How does a small helical protein grip a surface that mixes oily side chains with charged ones? It must bury the first kind without leaving the second short of partners. Here the surface is a largely helical stretch of a (-)-germacrene D synthase-like protein from Lamiales, and the binder has 89 residues.

Target: MHQKELSDITQWWKALEFEKKLPFARDRLVECYFWILCVYFEPQYSLARKILTKVIATASTIDDIYDVYGTLDELKLFTDAIEMWDFSAGDQLPSYMQYFYKSLLDVYLEAERES

Starting binder: PDFFYRNRRGAAALSALFRFLRSPDPRARRRGLFRFLRLFASILAEFPDSLFDFVDFLFRELRRYFRRRLRYRERFGRRSPAAAARRLQ

This is the structural model for those sequences.
């Protein structure tokens, strides 16, 4: 069970292509999964582990963008998009941020649908 | 009320996570991890019936956190040698 969960999350993370778009960002996905596993280890929490790992890993990468990679203008746009919180808000973002923002919305909607 | 108390603990958990995650010191990272796990588990226990309610709470706290990060960049962006150095690498 845990092995398949991590495999699914890893495939999702790879599809976001963060290594290509943000070559200096640290890969924290596996670490994040094990952090969440310390809190939610029972089999009935499989969905929770997958969703929360995605949220925390994505948030950690956004934190790197705010700290290092994003220009002030880019960060203003991303912050505005986060406040608007809809798919169309992503269209004004730089391309490296667009998949990222839309992936956040997809995780949020997955949590809503599956709960 | 519970809402204000919960939001304050959420902000503390995210701050602990990101502050210590960036530390080069393994001891500091371990301490940040344990603080994050304690706060995270404590807050999560307040959402026993709805994963979405907890996820929604996290996104609200993340929104506040990133707004604070933007304010920091607005005040100190050009005067942050560490951020400039990392960008060049």
């Amino acid at each position: 069970m845990h092995q398949k969960e991590l495999s699914d999350i890893t495939q999702w993370w790879k599809a976001l292509e963060f290594e290509k778009k943000l070559p200096f960002a640290r890969d924290r996905l596996v670490e994040c999964y094990f952090w969440i596993l310390c809190v939610y280890f029972e089999p009935q929490y499989s969905l929770a582990r997958k969703i929360l790992t995605k949220v925390i890993a994505t948030a950690s990468t956004i934190d790197d963008i705010y700290d290092v990679y994003g220009t002030l203008d880019e960060l203003k746009l991303f912050t505005d998009a986060i406040e608007m919180w809809d798919f169309s808000a992503g269209d004004q973002l730089p391309s490296y941020m667009q998949y990222f923002y839309k992936s956040l919305l997809d995780v949020y909607l997955e949590a809503e649908r599956e709960s | 009320p519970d809402f204000f108390y919960r939001n304050r603990r959420g902000a503390a958990a995210l701050s602990a996570l990101f502050r210590f995650l960036r530390s080069p010191d393994p001891r500091a990272r371990r301490r940040g991890l344990f603080r994050f796990l304690r706060l995270f588990a404590s807050i999560l226990a307040e959402f026993p019936d709805s994963l979405f309610d907890f996820v929604d709470f996290l996104f609200r706290e993340l929104r506040r956190y990133f707004r604070r990060r933007l304010r920091y960049r607005e005040r100190f962006g050009r005067r942050s040698p560490a951020a400039a150095a990392r960008r060049l690498q």

Every structure and binding effect below is computed, not measured. Each candidate makes substitutions in the parent sequence, the best binder so far, and is compared with it.

## Candidate 1

Q: Binder Phe36, in helix 2, rests on the target's Trp35. What does Phe36Leu do?

A: Predicted binding is essentially unchanged, so the parent stays. Leu36 finds no steady contact, while binder Arg30 reaches Trp35, perhaps compensating.

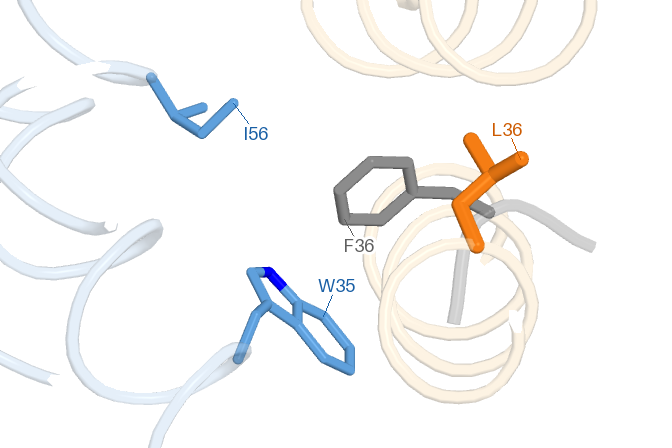
Phe36Leu near target Trp35 and Ile56, with the old side chain gray, the new one orange and target residues blue. Throughout, dashed lines are the polar contacts of just the one model drawn; the text follows the consensus of the predictions, so the two can differ.

## Candidate 2

Q: In helix 3, Phe52 touches target Tyr108, Ala111 and Glu112; Leu70 touches Leu75, Lys76 and Thr79; and Arg73 hydrogen-bonds to the target backbone. How do Phe52Tyr, Leu70Gly and Arg73His fare together?

A: They rank about level and are not kept. The binder shifts, Tyr52 hydrogen-bonds to target Tyr108, His73 retains backbone bonding, and Gly70 only grazes the surface. Gains and losses may cancel.

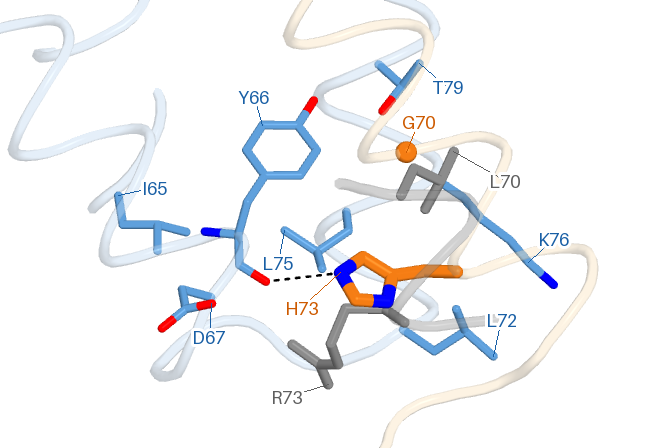
Arg73His and Leu70Gly near target Tyr66, Leu75, Lys76 and Thr79.

## Candidate 3

Q: Leu21 in helix 1 contacts target Arg28 and Trp35, Phe36 also meets Trp35, and loop residue Arg86 has no steady partner. What follows from Leu21Ile, Phe36Ile and Arg86Met?

A: The ranking hardly moves, and the parent stands. Ile21 keeps only Arg28, and the other two make no lasting contact, suggesting that some packing on Trp35 is dispensable.

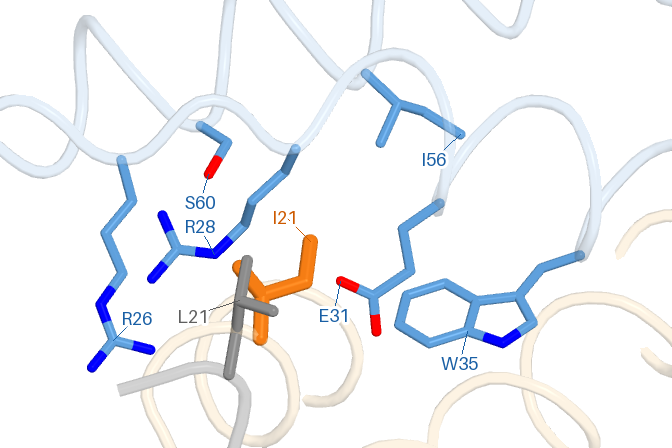
Leu21Ile near target Arg28 and Trp35.

## Candidate 4

Q: Leu33 in helix 2 lies against target Trp35, while Arg86 and Gln89 lack stable contacts. What about Leu33Phe, Arg86Ile and Gln89Met?

A: The set is computed to be neutral and is dropped. Phe33 spreads across target Cys32, Trp35, Ile36 and Ile56, but neighboring binder residues lose packing, possibly offsetting this.

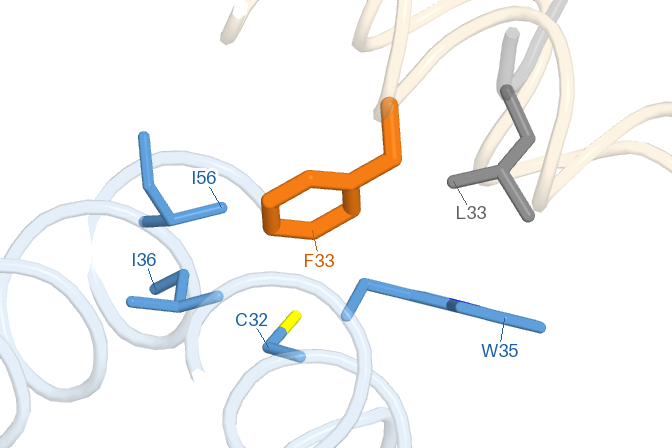
Leu33Phe with target Cys32, Trp35, Ile36 and Ile56.

## Candidate 5

Q: Phe34 in helix 2 has no steady hold on the target. Does Phe34Arg matter?

A: It gives a better predicted binder, which becomes the parent. Arg34 has no steady contact either, so the contacts offer no clear explanation. Possibly a charged side chain suits this position better than an unused oily ring.

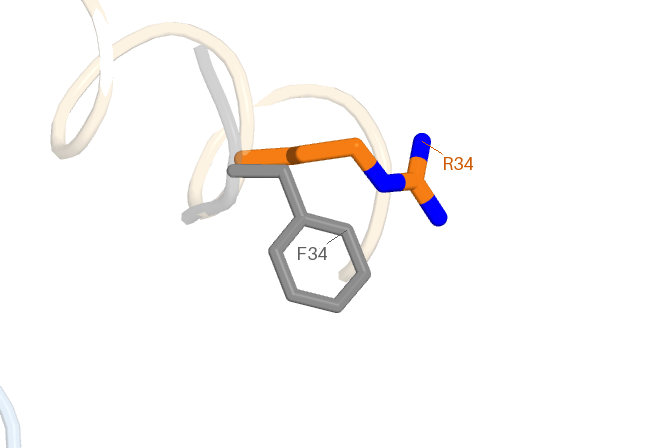
Phe34Arg, with no target residue close enough to draw.

## Candidate 6

Q: Binder Phe36 now only brushes target Ile56. What happens with Pro in its place, Phe36Pro?

A: Predicted binding stays similar, and the parent is retained. Pro36 makes no steady contact. Proline usually disturbs helices, so tolerance of it, as of Leu and Ile, suggests this position contributes little.

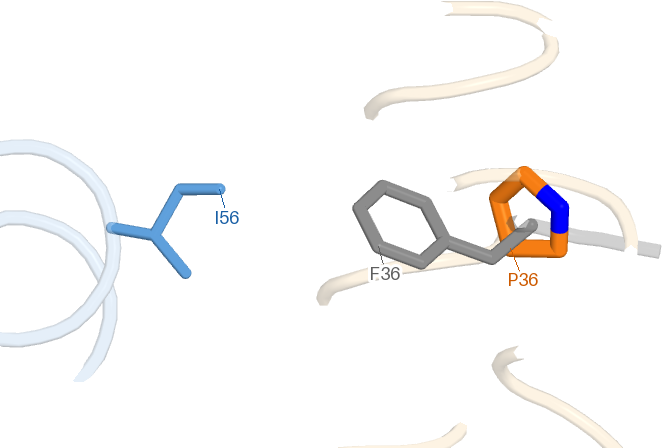
Phe36Pro near target Ile56.

## Candidate 7

Q: Phe66 in helix 3 sits against target Ile62 and Tyr66. How does Phe66Val compare?

A: It ranks about the same and is not adopted. Val66 touches only Tyr66, but binder Leu62 picks up target Ile62, which may make up the difference.

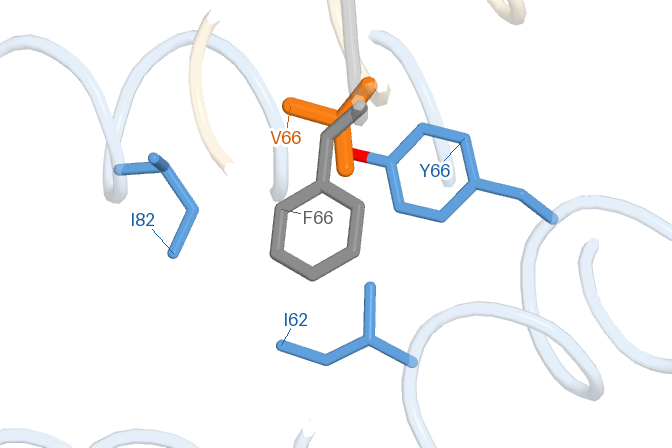
Phe66Val with target Ile62, Tyr66 and Ile82.

## Candidate 8

Q: Leu17 in helix 1 touches target Ile56, Leu44 in helix 2 touches Tyr40, and Ala84 skims Val68. What do Leu17Phe, Leu44Gln and Ala84Arg do?

A: Together they are predicted to strengthen binding, and all three carry forward. Phe17 spans target Trp35 and Ile56, Gln44 adds a hydrogen bond to Tyr40, and Arg84 has no steady partner. The ring or the new bond could help, but this candidate cannot separate them.

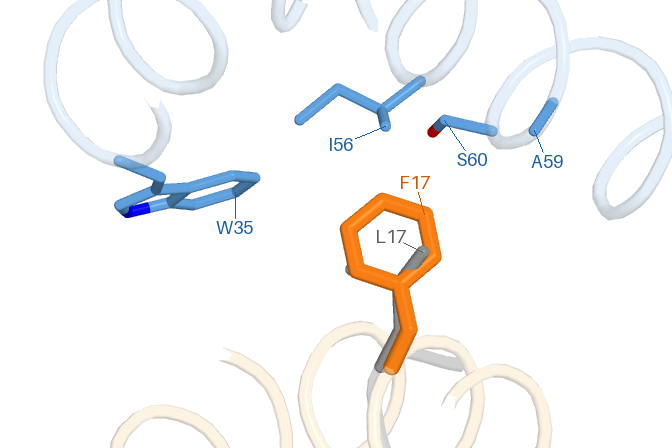
Leu17Phe with target Trp35, Ile56, Ala59 and Ser60.

## Candidate 9

Q: Arg69 in helix 3 forms salt bridges with target Asp63 and Asp67 and leans on Tyr66. What is the effect of Arg69Lys?

A: Predicted binding is far weaker, so Arg69 stays. Lys69 keeps the same partners, leaving the drop unexplained by its contacts. Arginine's broad, flat guanidinium group may bridge the carboxylates better than lysine's compact amine.

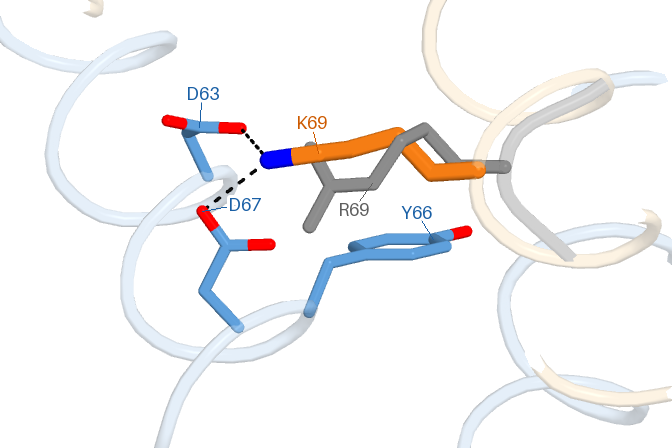
Arg69Lys with target Asp63, Tyr66 and Asp67.

## Candidate 10

Q: Loop residue Arg79 touches target Val68 and hydrogen-bonds to its backbone. Where does Arg79Gly land?

A: It ranks alongside the parent, which remains in place. Gly79 loses these contacts, but binder Ser80 takes them over, so the loop appears adaptable.

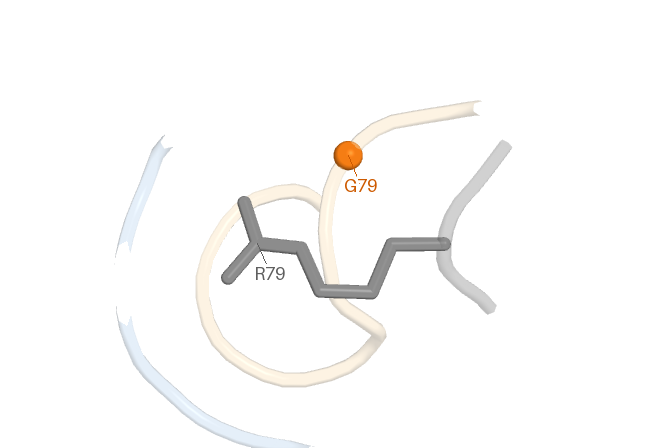
Arg79Gly, with the old binder laid onto the new pose and no target residue close enough to draw.

## Candidate 11

Q: Leu51 in helix 3 nestles among target Leu47, Ala48, Ile51 and Leu52. How does Leu51Phe fare?

A: It is computed to be unfavorable and is discarded. Phe51 meets the same residues, while binder Phe17 and Phe20 lose target Trp35. The bulkier ring may nudge the binder out of position.

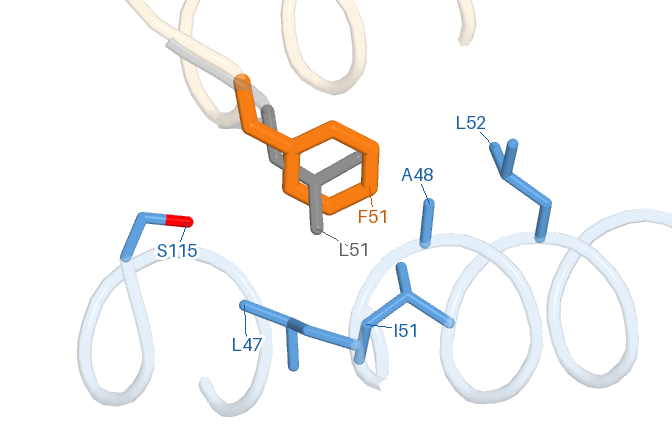
Leu51Phe with target Leu47, Ala48, Ile51 and Leu52.

## Candidate 12

Q: Ala41 in helix 2 makes only glancing contact with target Val39. What does Ala41Lys bring?

A: This candidate ranks better and becomes the parent. Lys41 lies against Val39, while binder Phe40 gains target Ile56 and Arg86 pairs with Asp67. Lysine's long hydrocarbon stem probably supplies packing beyond alanine's reach.

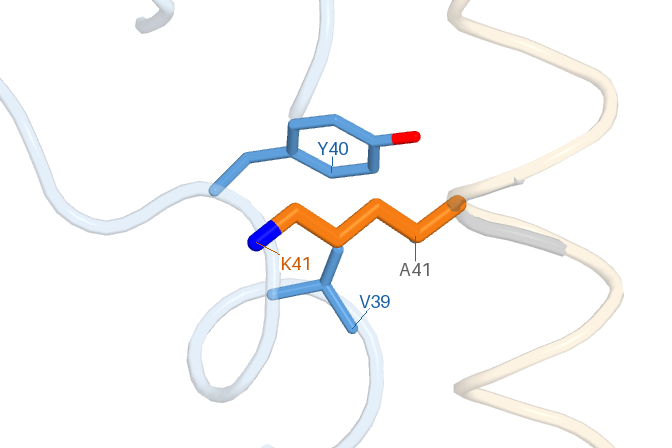
Ala41Lys with target Val39 and Tyr40.

## Candidate 13

Q: Binder Phe52 covers target Tyr108, Ala111 and Glu112, with a backbone hydrogen bond to Ser115. What comes of Phe52Leu?

A: The result is a poorer predicted binder, so Phe52 remains. Leu52 keeps the packing partners but loses the hydrogen bond. Since Tyr was tolerated in candidate 2, albeit with other substitutions, this patch seems to prefer a broad aromatic face.

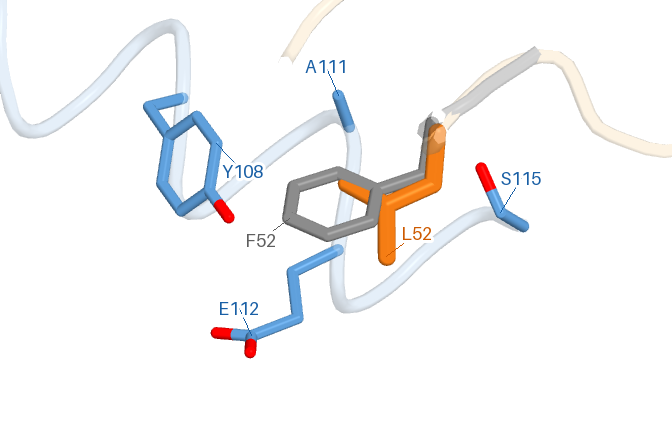
Phe52Leu with target Tyr108, Ala111, Glu112 and Ser115.

## Candidate 14

Q: Binder Phe66 now contacts target Ile62, Asp63 and Tyr66. What does Phe66Leu change?

A: It is predicted to weaken binding and is set aside. Leu66 loses Asp63, and binder Leu58, Phe59 and Leu62 each lose packing. Size alone cannot explain this, because the smaller Val was neutral in an earlier parent; how the neighbors settle may matter more.

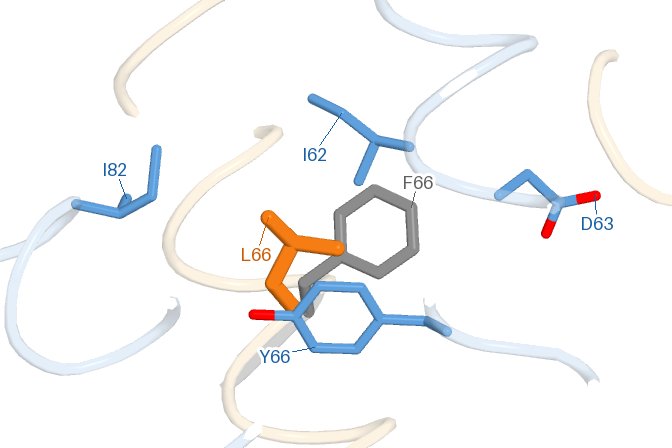
Phe66Leu with target Ile62, Asp63 and Tyr66.

## Candidate 15

Q: Binder Leu70 rests on target Leu75, Lys76 and Thr79. How does Leu70Phe rank?

A: About even with the parent, which is kept. Phe70 trades target Thr79 for Leu72. Together with the glycine in candidate 2, this suggests a permissive position.

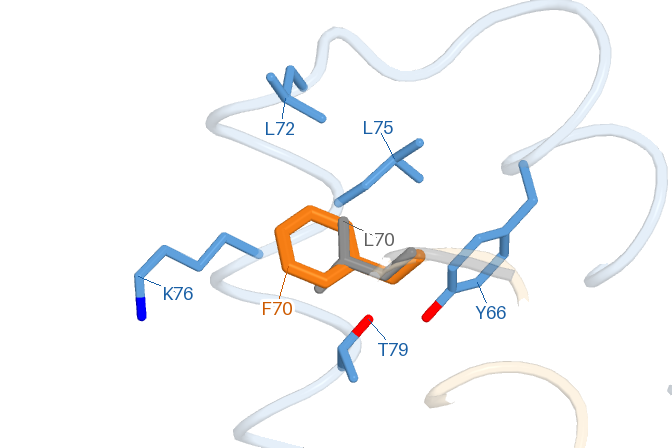
Leu70Phe with target Leu72, Leu75, Lys76 and Thr79.

## Candidate 16

Q: Phe59 in helix 3 sits among target Val55, Trp85, Val107 and Tyr108. What follows from Phe59Thr?

A: Predicted binding is weaker, and Phe59 stays. Thr59 retains Trp85 and Tyr108 but loses both valines. A short, polar side chain probably leaves this hydrophobic pocket underfilled.

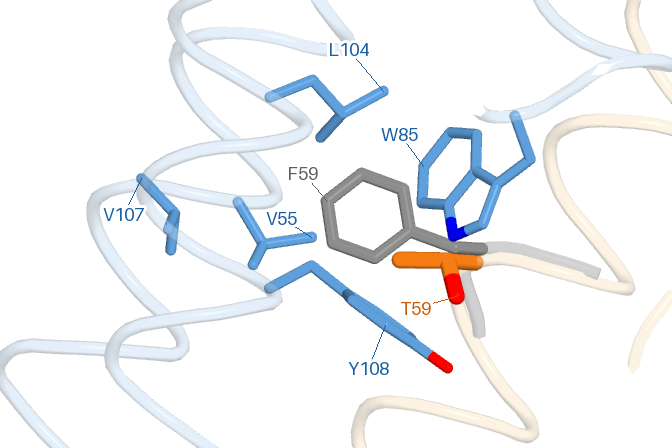
Phe59Thr with target Val55, Trp85, Val107 and Tyr108.

## Candidate 17

Q: Binder Gln44 both touches and hydrogen-bonds to target Tyr40. What happens on reverting it with Gln44Leu?

A: The prediction barely changes, so the parent keeps Gln44. Leu44 still touches Tyr40 without the hydrogen bond, which suggests that candidate 8 owed its gain mainly to its other substitutions.

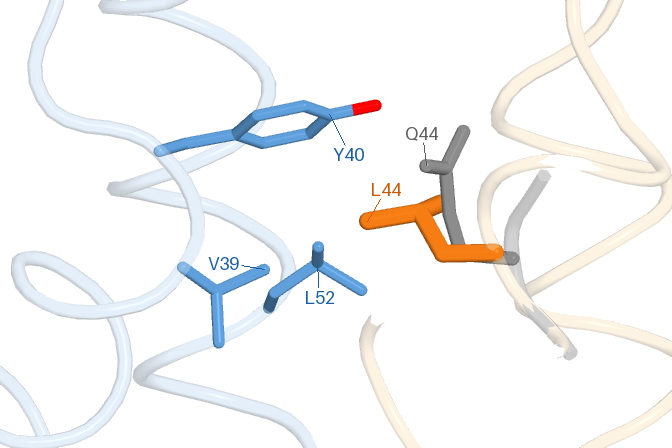
Gln44Leu with target Val39, Tyr40 and Leu52.

## What this target wants

The best design is candidate 12, carrying Leu17Phe, Phe34Arg, Ala41Lys, Leu44Gln and Ala84Arg. It ranks far better than the start, and its interface is predicted with confidence.

Final binder: PDFFYRNRRGAAALSAFFRFLRSPDPRARRRGLRRFLRLFKSIQAEFPDSLFDFVDFLFRELRRYFRRRLRYRERFGRRSPAARARRLQ

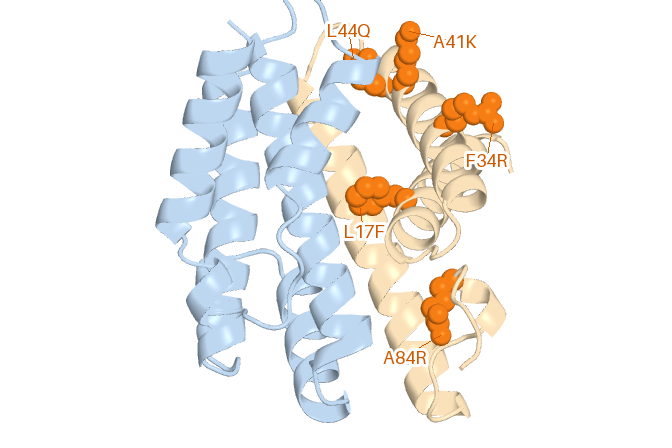
The final complex, with the target pale blue, the binder pale orange and side chains that differ from the start as orange spheres.

The predictions favor an interface carried chiefly by binder helix 3. They call for Leu51 in the aliphatic patch around target Leu47 and Leu52, an aromatic residue at 52 beside target Tyr108, and Phe59 in the pocket by target Trp85. Binder Phe66 is worth keeping against target Ile62 and Tyr66. Above all, they favor Arg69 facing target Asp63 and Asp67, where positive charge alone is not enough.

On the other helices, they favor Lys41 against target Val39, Arg over Phe at 34 and, less certainly, Phe17 across target Trp35 and Ile56. Binder positions 36, 44, 70 and 79 appear tolerant. The substitutions to avoid are Lys at 69, Phe at 51, Leu at 52 or 66, and Thr at 59.